# Reshaping a minibinder against an SCP2 domain-containing protein

The binder covered a largely helical surface of its target, an SCP2 domain-containing protein from Actinomycetes. Hydrophobic side chains from helices and strands lined the site, with charged residues and a proline-containing loop alongside. The third helix of the 73-residue minibinder supplied most of the nonpolar contacts, while the first lay against a target helix and the second reached the loop.

Target sequence: MQIPEFMSPDHVAQMNRLLADSVAVKKAAAAFGGTHSLTYRLDGAPSGVEYWTFEISPTGARFRLGPPATTPDATVSVDWTTMMRSARAEREGREVPAPDAQVSGDAAMMARLQEVVEIARTIATVDSRIPEV

Starting binder: SKKKEKELKKEIKKLKKLLKKIYKEKYGEEEGEKRYEKLVKKMDELKENGFSSDKIIAILMFGIILMLALYRK

In silico complex, binder last:
Amino acid sequence: MQIPEFMSPDHVAQMNRLLADSVAVKKAAAAFGGTHSLTYRLDGAPSGVEYWTFEISPTGARFRLGPPATTPDATVSVDWTTMMRSARAEREGREVPAPDAQVSGDAAMMARLQEVVEIARTIATVDSRIPEV
Amino acid sequence: SKKKEKELKKEIKKLKKLLKKIYKEKYGEEEGEKRYEKLVKKMDELKENGFSSDKIIAILMFGIILMLALYRK
């Protein structure tokens, strides 16, 4: 299987298959309660604006690409090039500078959701290729 | 409001603890703590420069989301 580009449709699909099969993710999402989502809005992408959404419900969790269909609990806005350079630096063990990022919506809910995001990260272990920027 | 500000400080503390755990998992106990402490020092500098609690949360969550990029075979 070819290594997908980081957060491409193929990368997200592979991660979502792992999340759907994970008892740990299902338990964490159910214990959190309710239906919630967090969106990263990335400005300045080659395609214009890129969106990454993490969704949870009583039945599990998944990532979604494209403009959110419903208003997320919170949105983090950051520059796309900054995100890609930071991801590469982190992967390579280099220092990552603090980004110029903004939050809109329910910042407290967004912070609470990170506990489920972390569990999802440990399950959705899919190798990826970070775009050269 | 003091109540909203207190709630945000609580959530920031929890995010720092989560990020510390992630760094220790990724880099090992010693190197992970070293990297975590370096990030916290930078966050404290930003706070001294007047950055809001919302901005601090966004930066912490940026660090957490980048951990998706760390997996390699």
């Amino acid at each position: 299987m070819q290594i997908p580009e980081f957060m491409s449709p193929d990368h997200v699909a592979q991660m979502n298959r792992l999340l759907a099969d994970s008892v740990a993710v299902k338990k964490a999402a159910a214990a959190f309660g309710g239906t919630h989502s967090l969106t990263y809005r990335l400005d300045g992408a080659p395609s214009g604006v890129e969106y990454w959404t993490f969704e949870i419900s009583p039945t599990g969790a998944r990532f979604r690409l494209g403009p959110p269909a419903t208003t997320p609990d919170a949105t983090v806005s950051v520059d796309w090039t900054t995100m890609m350079r930071s991801a590469r630096a982190e992967r390579e063990g280099r220092e990552v500078p603090a980004p110029d990022a903004q939050v809109s919506g329910d910042a407290a809910m967004m912070a609470r959701l990170q506990e489920v995001v972390e569990i999802a990260r440990t399950i959705a272990t899919v190798d990826s290729r970070i775009p050269e920027v | 409001s003091k109540k909203k500000e207190k709630e945000l400080k609580k959530e920031i503390k929890k995010l720092k603890k989560l990020l510390k755990k992630i760094y220790k998992e990724k880099y090992g106990e010693e190197e992970g703590e070293k990297r975590y402490e370096k990030l916290v020092k930078k966050m404290d500098e930003l706070k001294e420069n007047g950055f809001s609690s919302d901005k601090i949360i966004a930066i912490l969550m940026f660090g957490i989301i980048l951990m998706l990029a760390l997996y390699r075979k």

All structures and binding effects described here were computed, not measured. Each variant was made from the parent, meaning the best design up to that point. Target residues are labelled as such, and all others belong to the binder.

## 1. I57W

Variant I57W showed a predicted loss in affinity. In the parent, I57 on helix 3 rested against target A111, but with tryptophan no reliable complex could be modelled. The indole was probably too bulky to sit so close to the target helix. Isoleucine stayed.

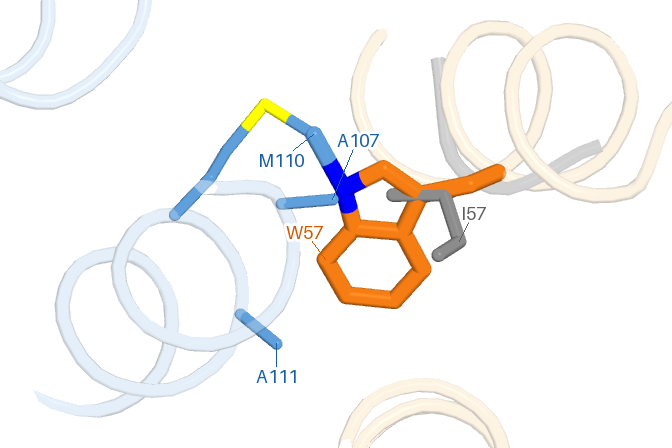
I57W near target A107, M110 and A111, with the old side chain in gray, the new one in orange and target residues in blue. Throughout, dashed lines are the polar contacts of just the one model drawn; a bond that most other predictions lack is treated as absent in the text.

## 2. A58F

A58F produced far looser predicted binding than the parent. The methyl group of A58, on helix 3, had touched target A101, whereas the variant could not be placed on the target with confidence. A rigid aromatic ring likely did not fit there, and the starting design remained the parent.

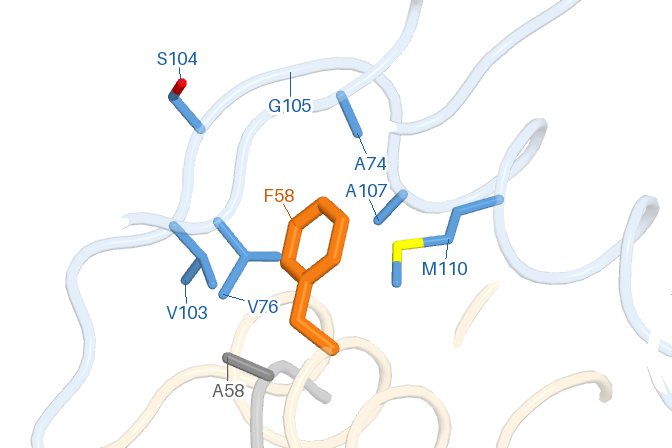
A58F among target V76, V103, A107 and M110.

## 3. L18M and G63Y

Predictions placed the combination of L18M and G63Y far above the parent. On helix 1, M18 kept leucine's contacts with target Q114 and E118 and added target E115. On helix 3, G63 had made no lasting contact, but Y63 lay against target V96 and hydrogen-bonded to the backbone of target V96, P97 and A98. Elsewhere, K42 bonded to the backbone of target V96, A58 reached target V103, and I65 reached target W52.

Tyrosine suits such a loop because it offers a ring for packing and a hydroxyl for exposed backbone groups. Neither change was tested alone, however, so the credit could not be divided. Both were carried forward.

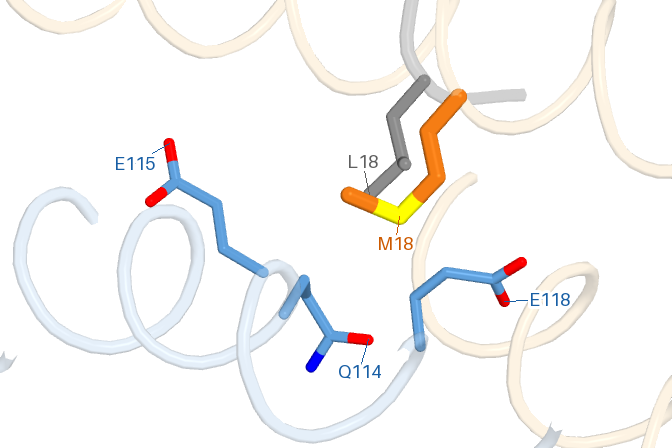
L18M beside target Q114, E115 and E118.

## 4. L68M

In the L68M variant, predicted recognition of the target was poorer than in the parent. Near the end of helix 3, L68 had contacted target F6, F63 and R121. Methionine held only the latter two, while M67 lost target R121 and A69 lost target A87. Giving up packing with no local replacement may explain the decline. The change was dropped.

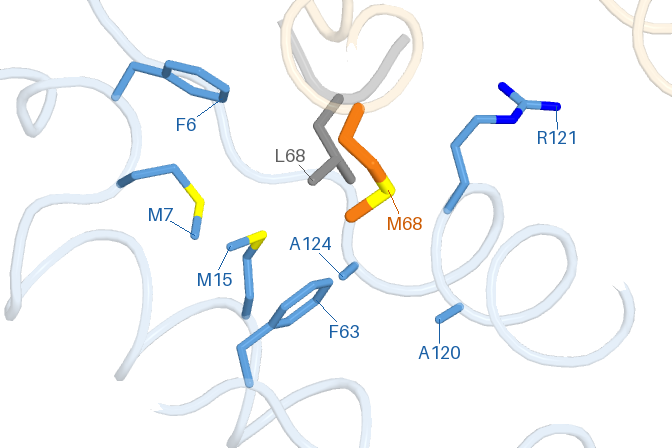
L68M among target F6, M15, F63 and R121.

## 5. L68F

The L68F variant was predicted to bind more tightly than the parent. F68 kept target F63 and R121 and, although it gave up target F6, added target M15, V117 and A120. A69 again lost target A87. The broad ring appeared to fill this hydrophobic pocket better than leucine or methionine, and the variant became the parent.

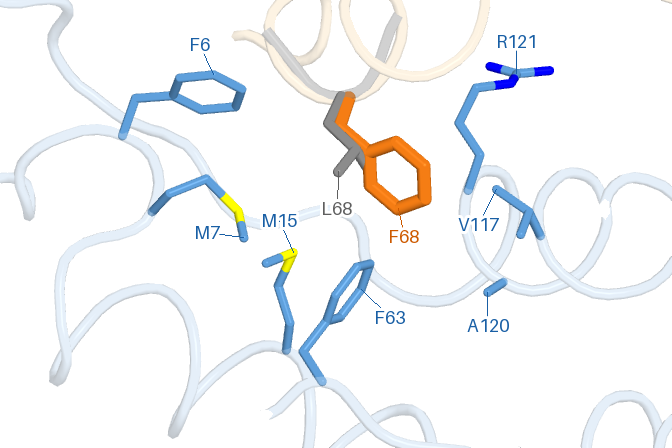
L68F among target M15, F63, V117, A120 and R121.

## 6. Y23F and M67Y

Together, Y23F and M67Y gave a computed loss in affinity. Y23 on helix 1 had only grazed target E90, and F23 made no stable contact. On helix 3, M67 had spanned target E90 and R121; Y67 packed against and hydrogen-bonded to the glutamate but left the arginine.

Some packing appeared elsewhere, but L8, E11 and L15 lost packing against target A108, R112 and A111, respectively. A new hydrogen bond thus did not ensure a better design. Either change could have been responsible, and neither was kept.

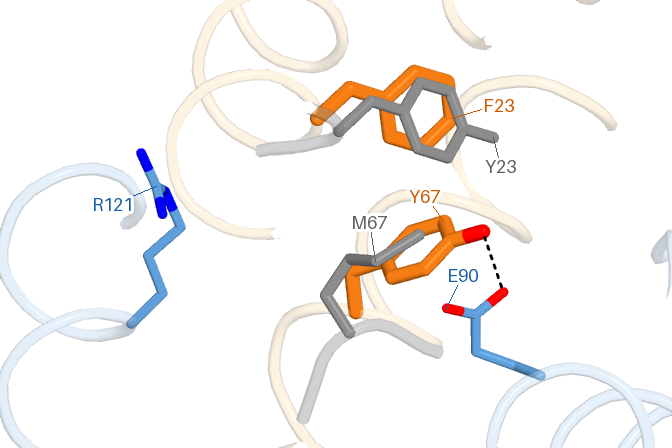
M67Y and Y23F with target E90 and R121.

## 7. M61T

M61T, on helix 3, produced tighter modelled binding than the parent. T61 lost methionine's contact with target L38 but kept target M110 and Q114, as well as the hydrogen bond from its own backbone to target Y40. Nearby, D54 gained target V103 and A58 gained target A101 and Q102, while K73 left target D127. The shorter side chain may have let this part of the helix settle closer. T61 was carried forward.

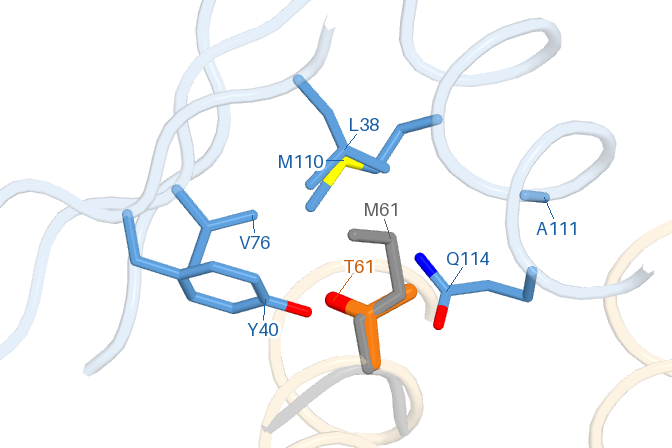
M61T near target L38, Y40, M110 and Q114.

## 8. R72Q

The calculations put R72Q level with the parent. In the binder's tail, R72 had leaned on target T125, whereas Q72 met target R91. Y27 lost its packing against target G93, and L66 left target V96. This peripheral position did not seem to need its charge, and the parent was retained.

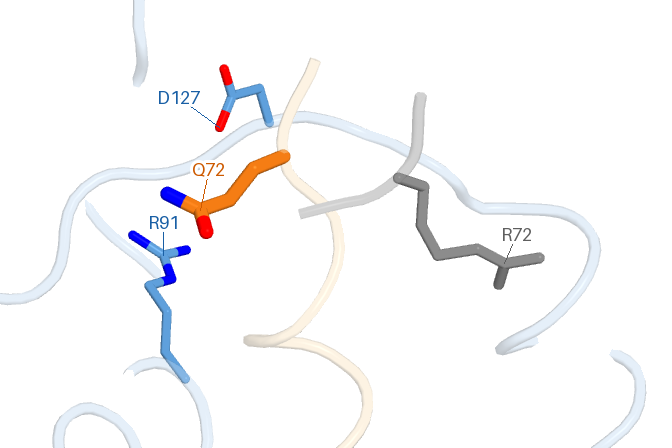
R72Q near target R91 and D127, with the old binder laid onto the new pose.

## 9. K38H

With K38H, expected recognition of the target was about equal to the parent's. K38 on helix 2 had only brushed target E95. Histidine packed against that glutamate and hydrogen-bonded to it, and K42 formed a salt bridge with it. Competition from water may have limited the value of these polar contacts. The change was not adopted.

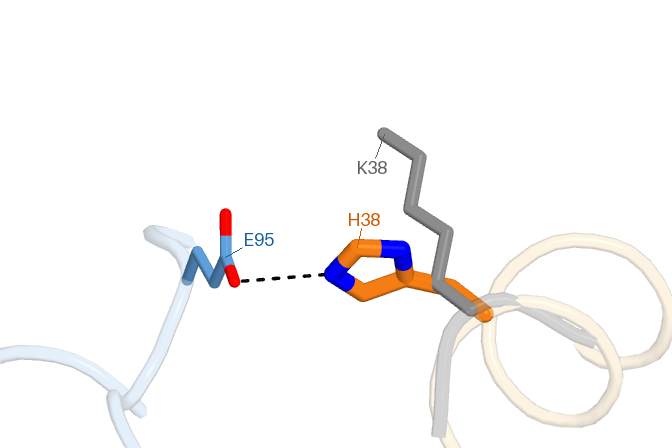
K38H beside target E95.

## 10. Y71K

The Y71K variant was predicted to bind about as tightly as the parent. Y71 in the tail had rested on target D127, while K71 lay against target R91, bringing two positive charges together. Helix 3 gained some contacts, including I57 with target M110, and lost others, including A58 with target V76 and A101. These shifts may have cancelled out. Tyrosine stayed.

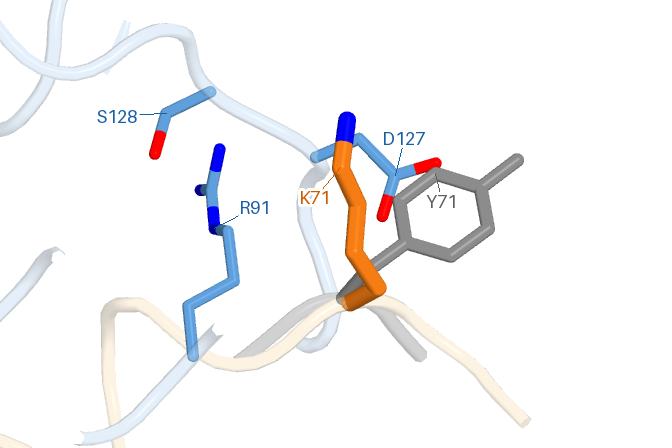
Y71K near target R91, D127 and S128.

## 11. R35S and Y63L

Pairing R35S with Y63L left computed affinity essentially unchanged. On helix 2, serine lost arginine's packing and hydrogen bond to the backbone of target G93. L63 still touched target V96 but could not make tyrosine's bonds to the backbone of target V96 and A98. K42 gained a salt bridge with target E95.

Packing at position 63 may therefore have mattered more than the hydroxyl, although the paired change left this uncertain. Neither change was carried forward.

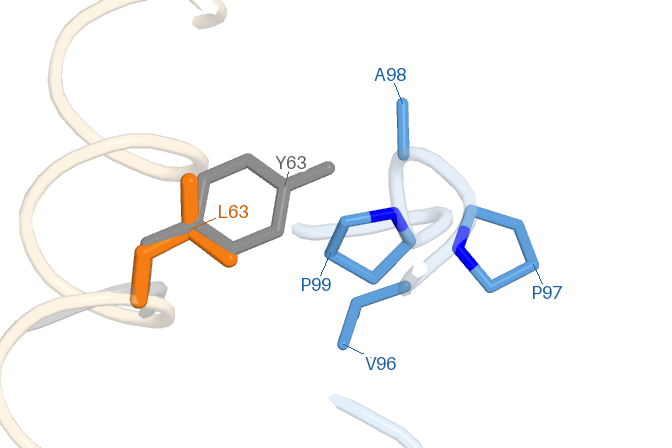
Y63L against target V96, P97, A98 and P99.

## 12. K38L and Y71R

K38L with Y71R produced predicted binding roughly equivalent to the parent's. L38 gave up lysine's marginal contact with target E95, and R71 traded target D127 for the like-charged target R91. The backbone of R72 gained a hydrogen bond to target D127, while T61 exchanged its bond to target Y40 for packing. Both altered positions seemed tolerant, and the parent stood.

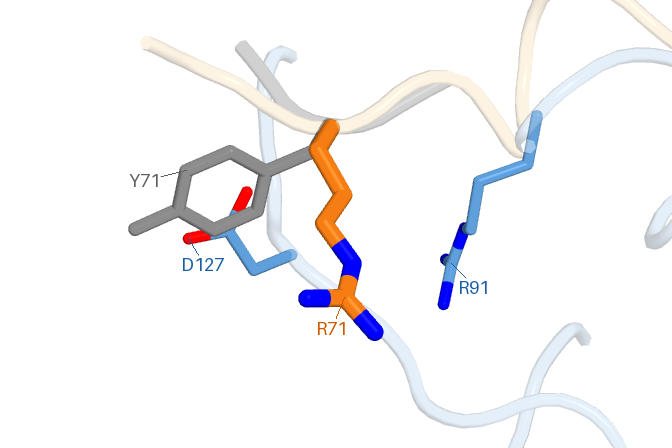
Y71R near target R91 and D127.

## 13. R35T

Modelling placed R35T on a par with the parent. Threonine lost arginine's packing and hydrogen bond at target G93, and Y27 also left that glycine, while M18 picked up target E115. As with serine, the result suggested that arginine's reach to the loop contributed little. The parent was unchanged.

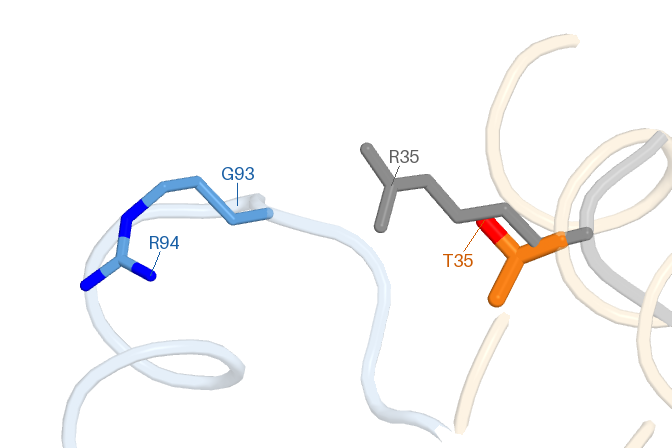
R35T near target G93 and R94.

## 14. K42T

In the K42T variant, predicted recognition roughly matched the parent's. K42 on helix 2 had hydrogen-bonded to the backbone of target V96, whereas the shorter threonine just skimmed target A98. The bond between T61 and target Y40 also disappeared, along with some packing by A58 and L66. The contacts did not explain why these losses were tolerated. Lysine stayed.

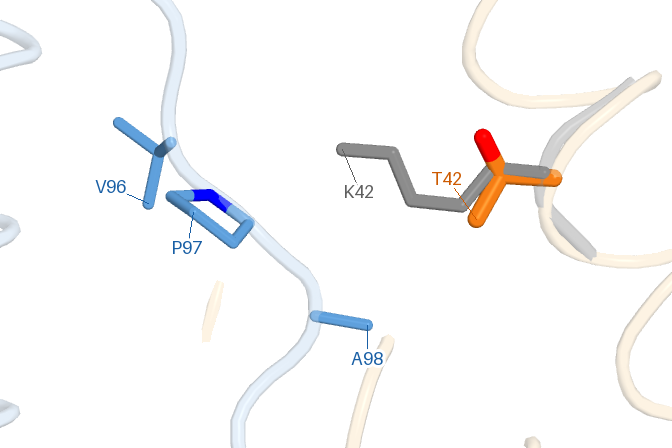
K42T beside target V96, P97 and A98.

## 15. L66K

The complex with the L66K variant was expected to be about as tight as the parent's. L66 on helix 3 had touched target S86, A87 and V96. Lysine kept the first two, hydrogen-bonded to target S86 and formed a salt bridge with target E90. Its hydrocarbon stem probably stood in for leucine, while the polar partners offset the cost of partly burying a charge. The change was not kept.

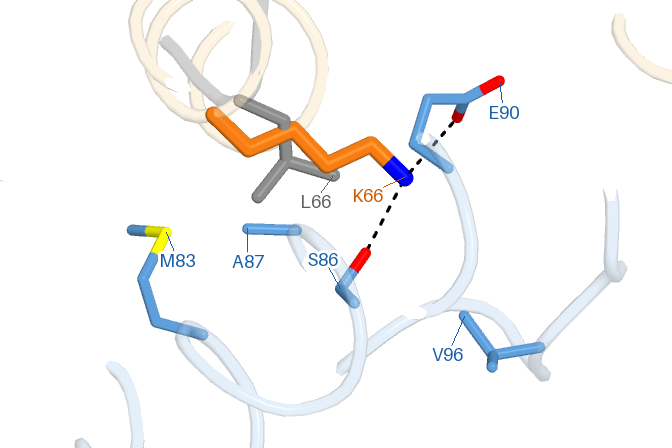
L66K among target S86, A87, E90 and V96.

## 16. E11M and T61Y

The variant carrying E11M and T61Y showed a predicted loss in affinity. On helix 1, M11 packed against target A107, M110 and A111 but forfeited glutamate's salt bridge with target R112. Y61 kept threonine's contacts, added target V76 and V103, and bonded to the backbone of target M110.

Meanwhile, L8, L15 and D54 lost target A108, A111 and V103, respectively. The ring may have wedged neighbouring residues away, or the salt bridge may have been missed. Both changes were discarded.

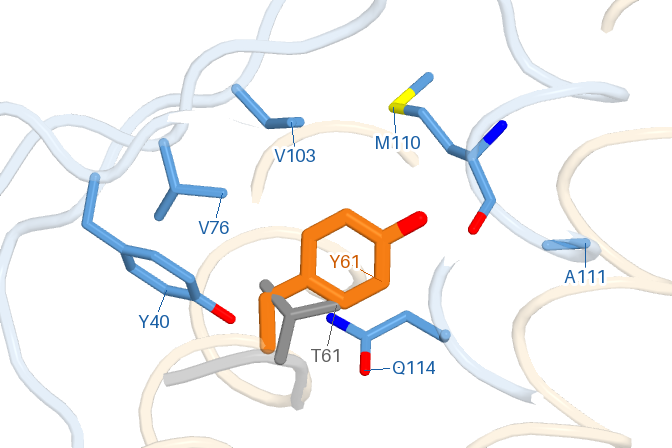
T61Y among target Y40, V76, V103, M110 and Q114.

## 17. A58M and I65F

A58M and I65F, both on helix 3, produced modelled binding comparable to the parent's. M58 held target V76, A101 and V103 but lost target Q102. F65 kept target Y40, W52 and M83 and added target F6 and M7. On helix 1, however, E7 and L8 lost target A108 and A107, respectively, possibly offsetting the added packing. Flexible methionine apparently fitted at position 58 where phenylalanine had not. The parent was retained.

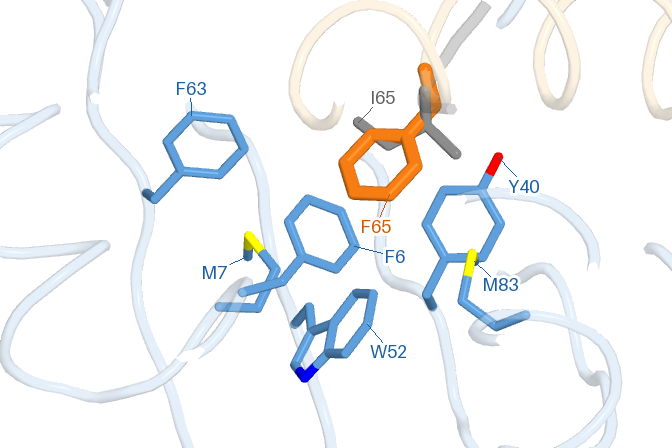
I65F among target F6, M7, Y40, W52 and M83.

## 18. K38A

Predictions placed K38A level with the parent. Alanine removed lysine's faint contact with target E95, and K42 formed a salt bridge with that glutamate. Like histidine and leucine before it, alanine suggested that position 38 mattered little. The change was not adopted.

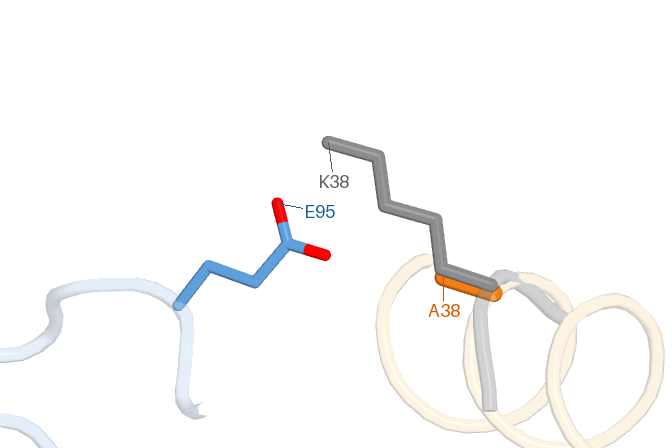
K38A near target E95.

## What this target wants from a binder

The best design was variant 7, which carried L18M, M61T, G63Y and L68F. It had a confidently modelled interface and was predicted to bind far better than the start.

Final binder: SKKKEKELKKEIKKLKKMLKKIYKEKYGEEEGEKRYEKLVKKMDELKENGFSSDKIIAILTFYIILMFALYRK

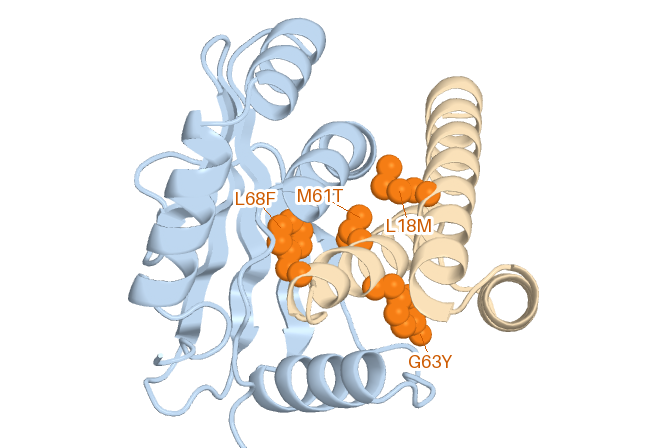
The whole final complex, with the target in pale blue, the binder in pale orange and side chains that differ from the start as orange spheres.

The predictions favored a closely fitted, mostly hydrophobic helix 3. They preferred phenylalanine at 68, in the pocket around target M15, F63 and V117, and compact threonine at 61, beside target M110 and Q114. Tyrosine at 63, against target V96, arrived with M18 in the largest gain, and leucine appeared able to replace it. F62 and I65 supplied further nonpolar packing, while helix 1 followed the target helix from A107 to R121.

The predictions disfavored large aromatic rings at 57 and 58 and methionine at 68. They also disfavored Y23F with M67Y and E11M with T61Y, though only as pairs. Changes at 35, 38, 42, 71 and 72 made little difference, as did lysine at 66. Overall, the predictions favored matching each helix 3 side chain to the available space over adding polar contacts around the rim.